# Editing a minibinder against the bacterial UPF0145 protein RC1_0146

The target, RC1_0146, has this sequence: MIVSTTGSVPGQDGYQILGVVGGEAVLGTNFLRDMFAGIRDIFGGRSGGYQKAMREAKEHAIDDMVDQAKRMGADAIIGVTLIPYAIASDKDKMLAISASGTAVRFR

The starting binder, 64 residues long, has this one: NEEEEQEAKNQVIIDATAEELGKIVEDAKESGDPDYEPIAISAHVTLMSVMLKLDTPGMVVQYQ

The predicted pose of the binder on its target:
């Protein structure tokens, strides 16, 4: 499965659009607690754990999206976008990553 | 080492961004700003946006 953030795949001229695909992943819940109580620990140069959690969530969101595209018989996903966001609840606030794209088949 | 040099540049940007956002959030908290919570949430989302942009430069991935 080829995954591209652009509107095309190099070397391919014709696409059959199969549909929209997407995936989603939540970062660990502890980051937002630290955001309000211990912000200095996160922003004061301890971003390494944050980066690892972000990369893991990104990979999971993409894997979910790829699984959908495979079930549709896609050759590639184009126009892929990754969007970080916050989820607020009564108990917890969480960070999440959404992946979306267009599943295509080459002609 | 071109990949290592690019990662070092990215880390400088991430660290500088995190430092500036941390100052903004700390200032809002210390001043008793009633919007401190949305400011802190926005700072986290902004930092993630920077990290994702630097980690996803026109990605092409092949899966079996």
């Amino acid at each position: 499965m080829i995954v591209s953030t652009t509107g095309s795949v190099p070397g391919q001229d014709g696409y059959q659009i199969l549909g929209v695909v997407g995936g989603e992943a939540v970062l660990g819940t502890n980051f937002l607690r630290d955001m309000f109580a211990g912000i200095r620990d996160i922003f004061g140069g301890r971003s390494g754990g944050y980066q690892k959690a972000m990369r893991e969530a990104k990979e999971h969101a993409i894997d979910d999206m790829v699984d959908q595209a495979k079930r549709m018989g896609a050759d590639a996903i184009i126009g892929v976008t990754l969007i970080p966001y916050a989820i607020a609840s009564d108990k917890d606030k969480m960070l999440a990553i959404s992946a979306s794209g267009t599943a295509v088949r080459f002609r | 080492n071109e990949e290592e040099e690019q990662e070092a540049k990215n880390q400088v940007i991430i660290d500088a961004t995190a430092e500036e956002l941390g100052k903004i959030v700390e200032d809002a908290k210390e001043s008793g700003d009633p919007d401190y919570e949305p400011i802190a949430i926005s700072a986290h989302v902004t930092l993630m946006s920077v990290m994702l942009k630097l980690d996803t430069p026109g990605m092409v991935v092949q899966y079996q």

The site spans helices and strands of the target. The binder's two helices lie against a largely nonpolar surface that includes target M35, F43, Y50, M54 and P84, bordered by the positively charged target R40, R55, K58 and K93. A short binder strand pairs with the backbone of target M1 and V3.

All structures and binding effects described here are computed predictions, not measurements. Each variant is made from the best design so far, called the parent sequence, and its edits carry forward only if it improves on that parent.

What happens to binding if we go with V25W and L52F? Predicted binding is roughly unchanged, so the parent sequence stays. W25 keeps target I39 and reaches target F43 and Y50, while F52 adds target L82. However, binder A40 and I41 lose contact with target M35, which may offset what the larger rings gain.

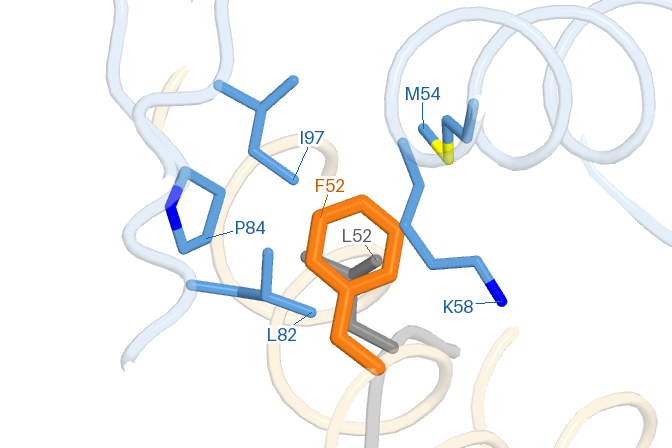
L52F is shown with the old side chain in gray, the new one in orange, and target M54, K58, L82, P84 and I97 in blue. Throughout, dashed lines are the polar contacts of just the one model drawn; the description keeps to bonds found in a majority of the models.

Does the variant with I41V and L52R lose affinity for the target? Yes, predicted affinity falls sharply, and no reliable complex emerges. In the parent sequence, I41 touches target M35 and L52 sits among target M54, K58, P84 and I97. Arginine plausibly suits neither that greasy pocket nor its lysine, though I41V may contribute.

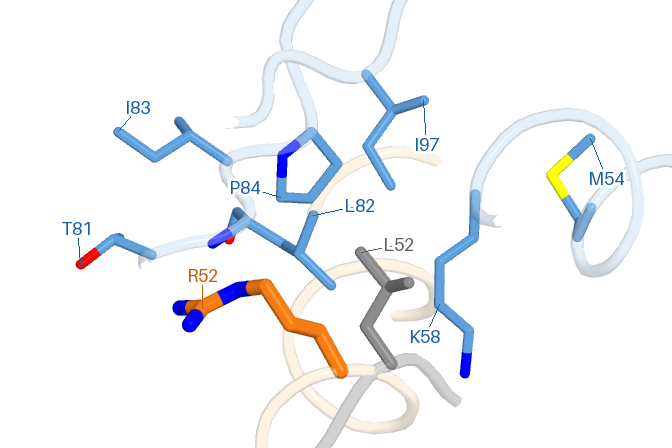
L52R is shown with target M54, K58, P84 and I97.

If the parent sequence acquires G58L and Y63W, which direction would binding move? Upward, by prediction, and both edits carry forward. W63 retains the backbone bond to target M1 and the packing on target V3, I62 and V66, adding contact with target E59 and a hydrogen bond to target D63. Binder M59 also pairs with the backbone of target T5. Position 58 only grazes the target either way, so the broader ring is the likelier cause.

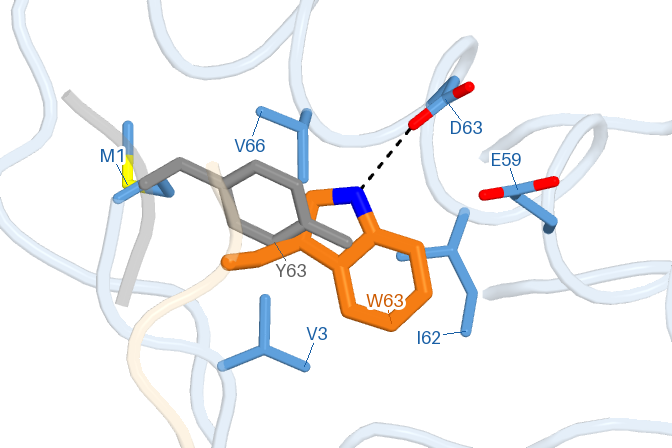
Y63W is shown with target V3, E59, I62 and D63, the old binder laid onto the new pose.

What is the call on L47F with V61R: keep, cut, or indifferent? Cut; modelled binding worsens. F47 adds target F43 to its contact with target Y50, and R61 preserves the backbone bond to target V3, while binder V60 loses target S4. These contacts do not clearly explain the decline.

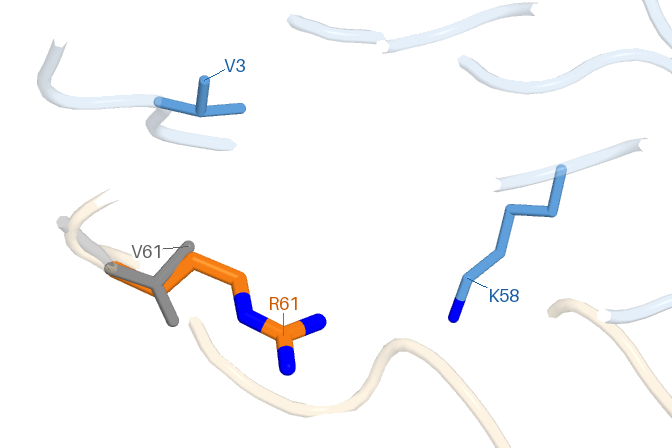
V61R is shown with target V3 and K58.

What happens to binding with Q11E and I41V? It is predicted to weaken. Position 11 still hydrogen-bonds to target Q51, and position 41 has only glancing contacts before and after, so the cause is unclear.

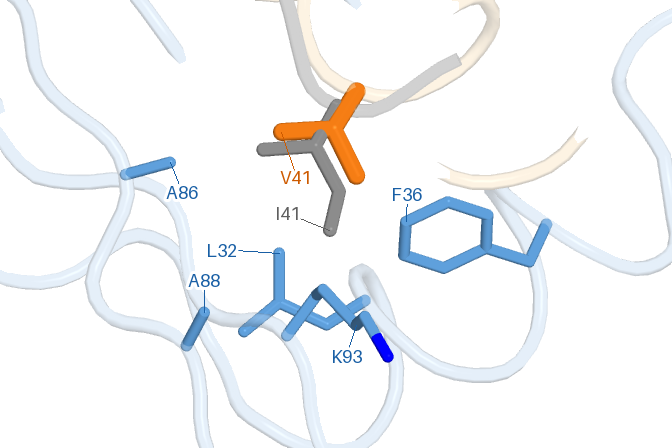
I41V is shown with target L32, F36, A86 and K93.

Does the variant carrying G22R, A43Y, S49V and L58I lose affinity? Yes, the predicted loss is large, with no dependable bound arrangement. All four original residues touch the target little or not at all. Bulky replacements for glycine and alanine may crowd the helices, but no single edit can be blamed.

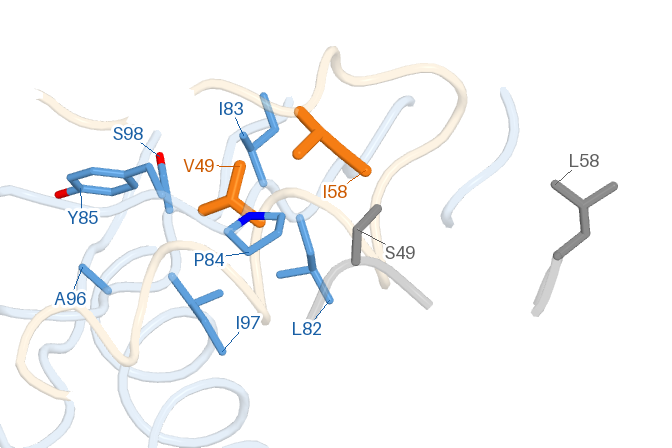
L58I and S49V are laid onto the earlier pose, with target L82, P84 and I97.

Supposing the parent sequence acquires D15L and W63Y, which way would binding move? Downward, the prediction says. Y63 gives up the hydrogen bond to target D63 and the packing on target E59 and V66, and binder M59 and V60 lose contacts too. Position 15 stays peripheral, so this supports the inference that tryptophan helps anchor the strand.

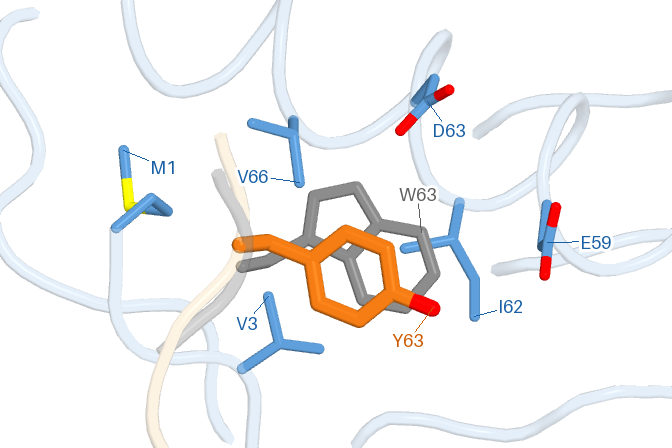
W63Y is shown with target V3, E59, D63 and V66.

Keep, cut, or indifferent on E26D with D55H? Cut; computed binding worsens. D26 maintains the salt bridge to target R40. H55 retains a backbone hydrogen bond with target K58, but loses aspartate's packing on target M54 and R55 and its salt bridges to target R55 and K58. Shedding those contacts without forming new ones at this position is the likely cost.

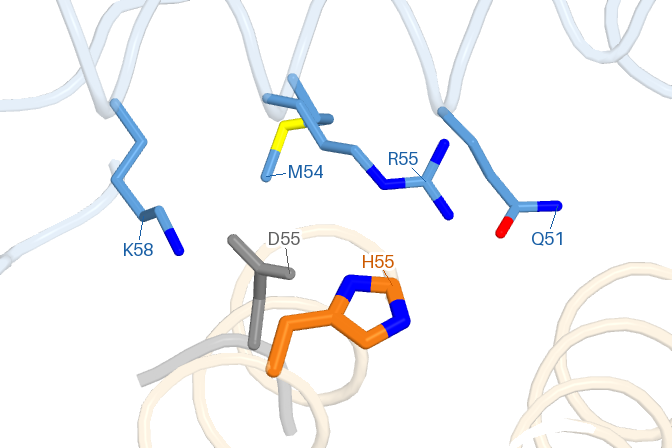
D55H is shown with target Q51, M54, R55 and K58.

What happens if we go with L47F, D55W, P57A and V61R? Predicted binding improves greatly, and all four enter the parent sequence. W55 gives up the salt bridges but lies against target Q51, M54 and R55, where a broad ring can cover methionine and the carbon stems of polar side chains. F47 spans target F43 and Y50, A57 only brushes target T5, and R61 sits near the like charge of target K58. Since L47F and V61R fare worse as a pair on the same parent, the turnaround depends on D55W, P57A or both, and the contacts point to tryptophan.

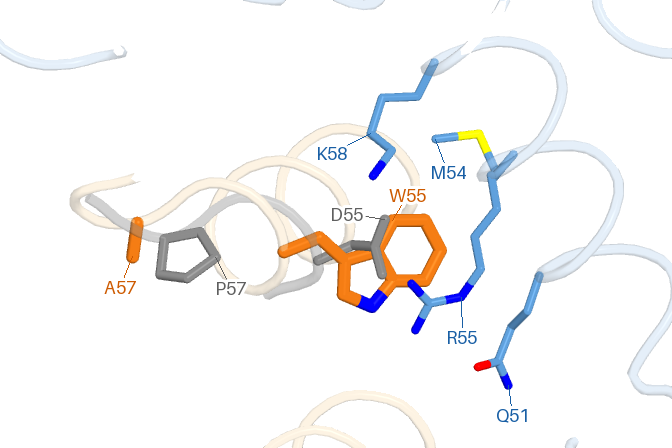
D55W and P57A are shown with target Q51, M54, R55 and K58.

Does the V45E and Q62Y variant lose affinity? Yes, computed affinity drops steeply, and the binder's placement becomes uncertain. V45 rests on target P84 and Y85 in the parent sequence, whereas Q62 hardly meets the target. Pressing a charge against those rings is the more plausible problem.

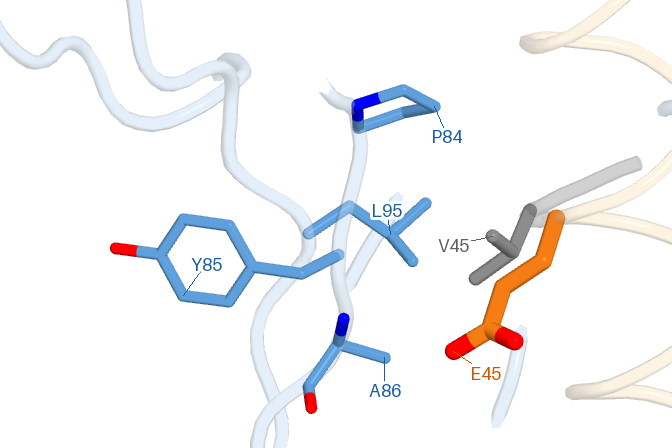
V45E is laid onto the earlier pose, with target P84, Y85, A86 and L95.

If the parent sequence takes on D15E and L58G, where would binding go? Upward, by prediction, so both are kept. D15 only skims target Q51, while the longer E15 packs against target G45. Position 58 returns to glycine and remains marginal to target T5 and T6. Either the extra reach or a more flexible loop could account for the gain.

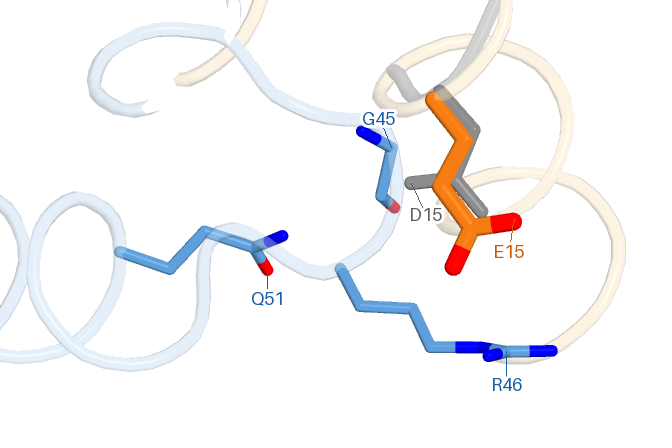
D15E is shown with target G45, R46 and Q51.

What is the call on Q11R, K23R, Y36L and A43L: keep, cut, or indifferent? Cut; predicted binding is far worse, with no trustworthy pose. Q11 and K23 are peripheral in the parent sequence, but Y36 meets target F36 and A43 meets target F43. Losing an aromatic partner or overfilling alanine's space could be responsible.

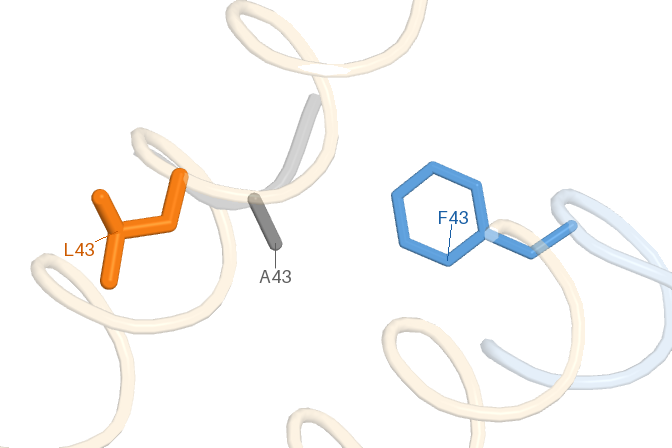
A43L is laid onto the earlier pose, with target F43.

What happens to binding with L21M, K23Y, Y36F and M48I? It is predicted to get much weaker, and the complex is poorly defined. In the parent sequence, L21 touches target F43, Y36 touches target F36, and M48 fits among target M54, P84 and L95. Branched isoleucine may fit there less well than flexible methionine, though the four effects cannot be separated.

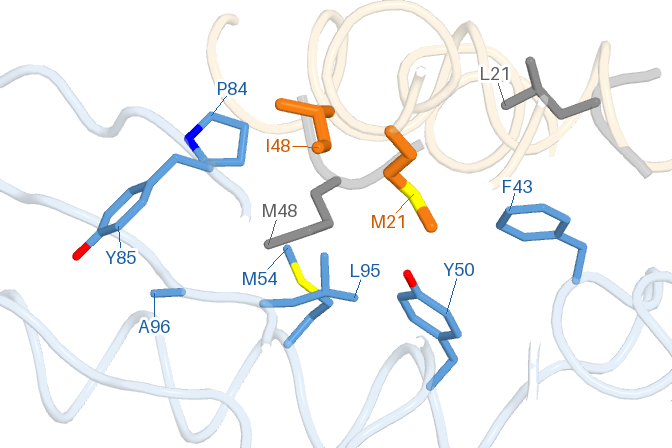
M48I and L21M are laid onto the earlier pose, with target F43, M54, P84 and L95.

Does the variant with V25L, K29L, A43V and F47R lose affinity? Yes, a large loss is predicted, without a settled binding mode. In the parent sequence, V25 contacts target I39, K29 hydrogen-bonds to the backbone of target F36, and A43 and F47 share target F43. Leucine cannot make lysine's bond, and arginine puts a charge where a ring meets target F43 and Y50; either could hurt.

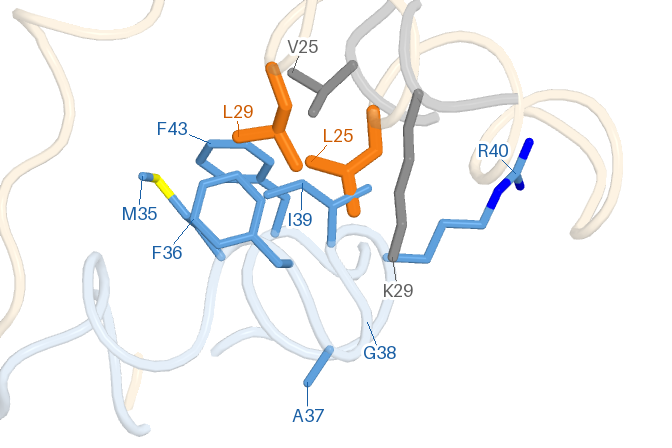
V25L and K29L are laid onto the earlier pose, with target F36, I39, R40 and F43.

Were the parent sequence to acquire K23Q and I41E, which direction would binding move? Far downward, according to the prediction. I41 packs against target M35, but E41 merely grazes target K93, and binder E37 loses its salt bridge to that lysine. Position 23 has little contact to lose, so the acid at a nonpolar contact is the likelier cause.

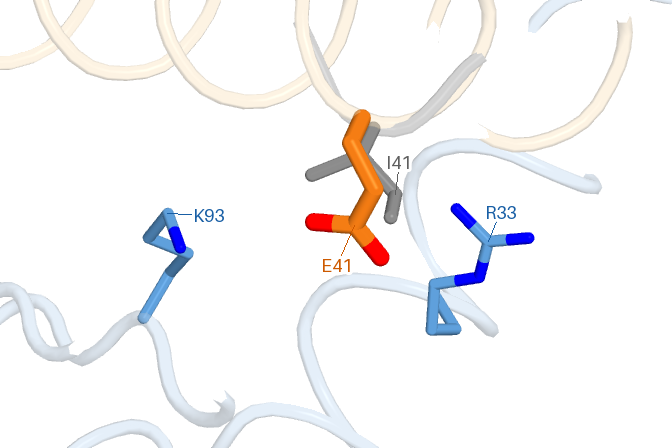
I41E is shown with target R33 and K93, the old binder laid onto the new pose.

Keep, cut, or indifferent on E15Y, L21A, E37Q and L52Y? Cut; modelled binding worsens greatly, leaving no reliable structure to inspect. Alanine may fall short of target F43, glutamine lacks the charge that pairs with target K93, and tyrosine brings a hydroxyl toward target L82, P84 and I97. Any of these could matter, as could disturbing E15's contact with target G45.

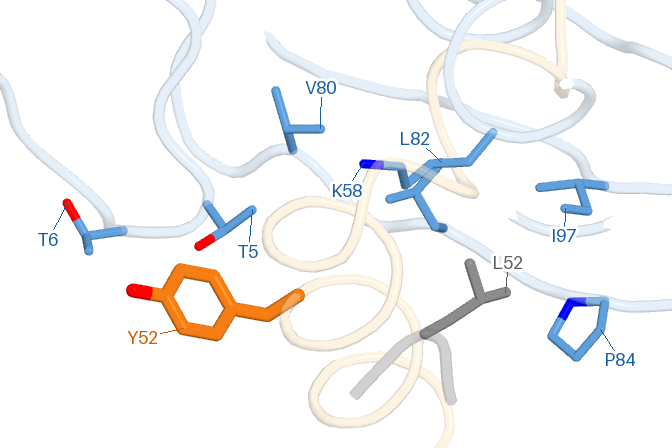
L52Y is laid onto the earlier pose, with target K58, L82, P84 and I97.

What happens if we go with K29Y, M48L, M51W and R61K? Computed binding gets weaker. Y29 trades a hydrogen bond for packing on target F36, L48 swaps target L95 for target L27 and I97, and K61 keeps the strand pairing. W51 leaves target Y50 and Q51 for target R55 and K58 while still touching target M54, which binder L52 and W55 both lose. The new ring may be displacing its neighbors.

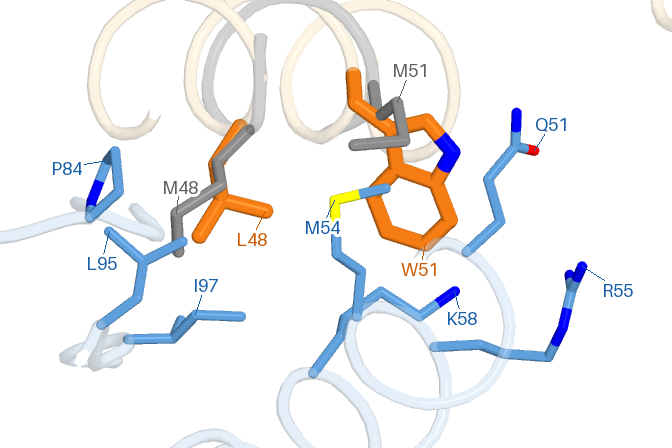
M48L and M51W are shown with target M54, R55, K58, P84 and I97.

Does the A40T and S49A variant lose affinity? Yes, predicted affinity falls a long way, and the binder has no convincing placement. In the parent sequence, A40 makes no consistent contact and S49 only brushes target P84, so the contacts leave this result unexplained.

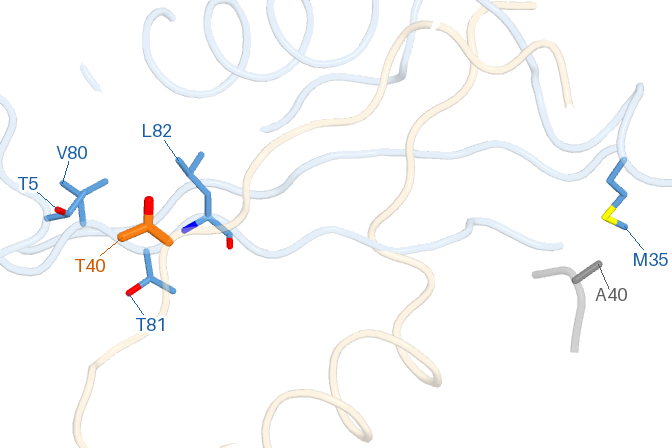
A40T is laid onto the earlier pose, with target M35, V80, T81 and L82.

If the parent sequence gains H44W and M59H, which way would binding move? Steeply downward, by prediction. H44 hydrogen-bonds to target Y50 within a nonpolar cluster. W44 reaches target I42 and M54 but loses that bond and target F31 and L32, while binder F47 and M51 both come off target Y50. H59 keeps its backbone bonds to target T5 but loses the packing there. Disruption around target Y50 seems the larger cost, although it is not isolated.

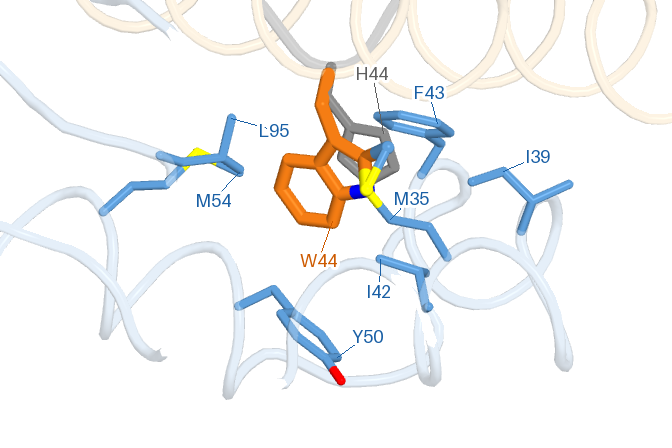
H44W is shown with target M35, I42, F43, Y50 and M54.

The best design overall is the variant that adds D15E and L58G. It differs from the start by D15E, L47F, D55W, P57A, V61R and Y63W, and is predicted to bind far better, with a confidently modelled interface.

Its sequence is: NEEEEQEAKNQVIIEATAEELGKIVEDAKESGDPDYEPIAISAHVTFMSVMLKLWTAGMVRQWQ

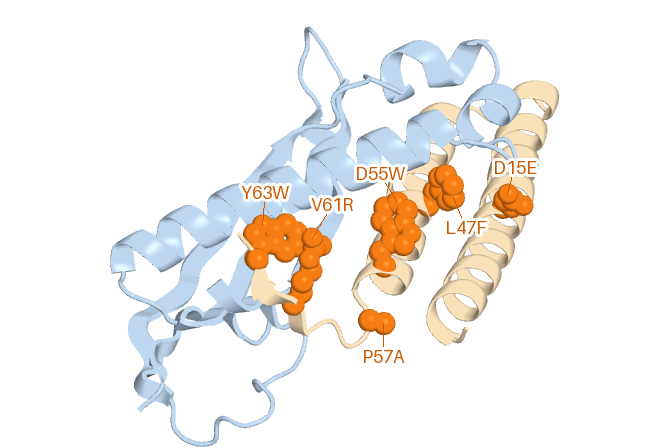
The final complex is shown with the target in pale blue, the binder in pale orange, and side chains that differ from the start as orange spheres.

What does this target want from a binder? The predictions favor a nonpolar face on the second helix: I41 against target M35, V45 against target P84 and Y85, and F47, M48, M51 and L52 across the surface around target Y50 and M54. Within that face they favor a compact hydrogen-bonding residue, H44, for target Y50. At the edges, the best design keeps the acids E26 and E37 paired with target R40 and K93, and its backbone paired with target M1, V3 and T5. Tryptophan appears to suit position 55, over target Q51, M54 and R55, and position 63, beside target I62 and D63.

The predictions disfavor variants that put charge at binder positions 41, 45, 47 or 52, tryptophan at 44 or 51, or larger residues at A40 or A43. Because every variant combines edits, these single-position preferences remain inferences.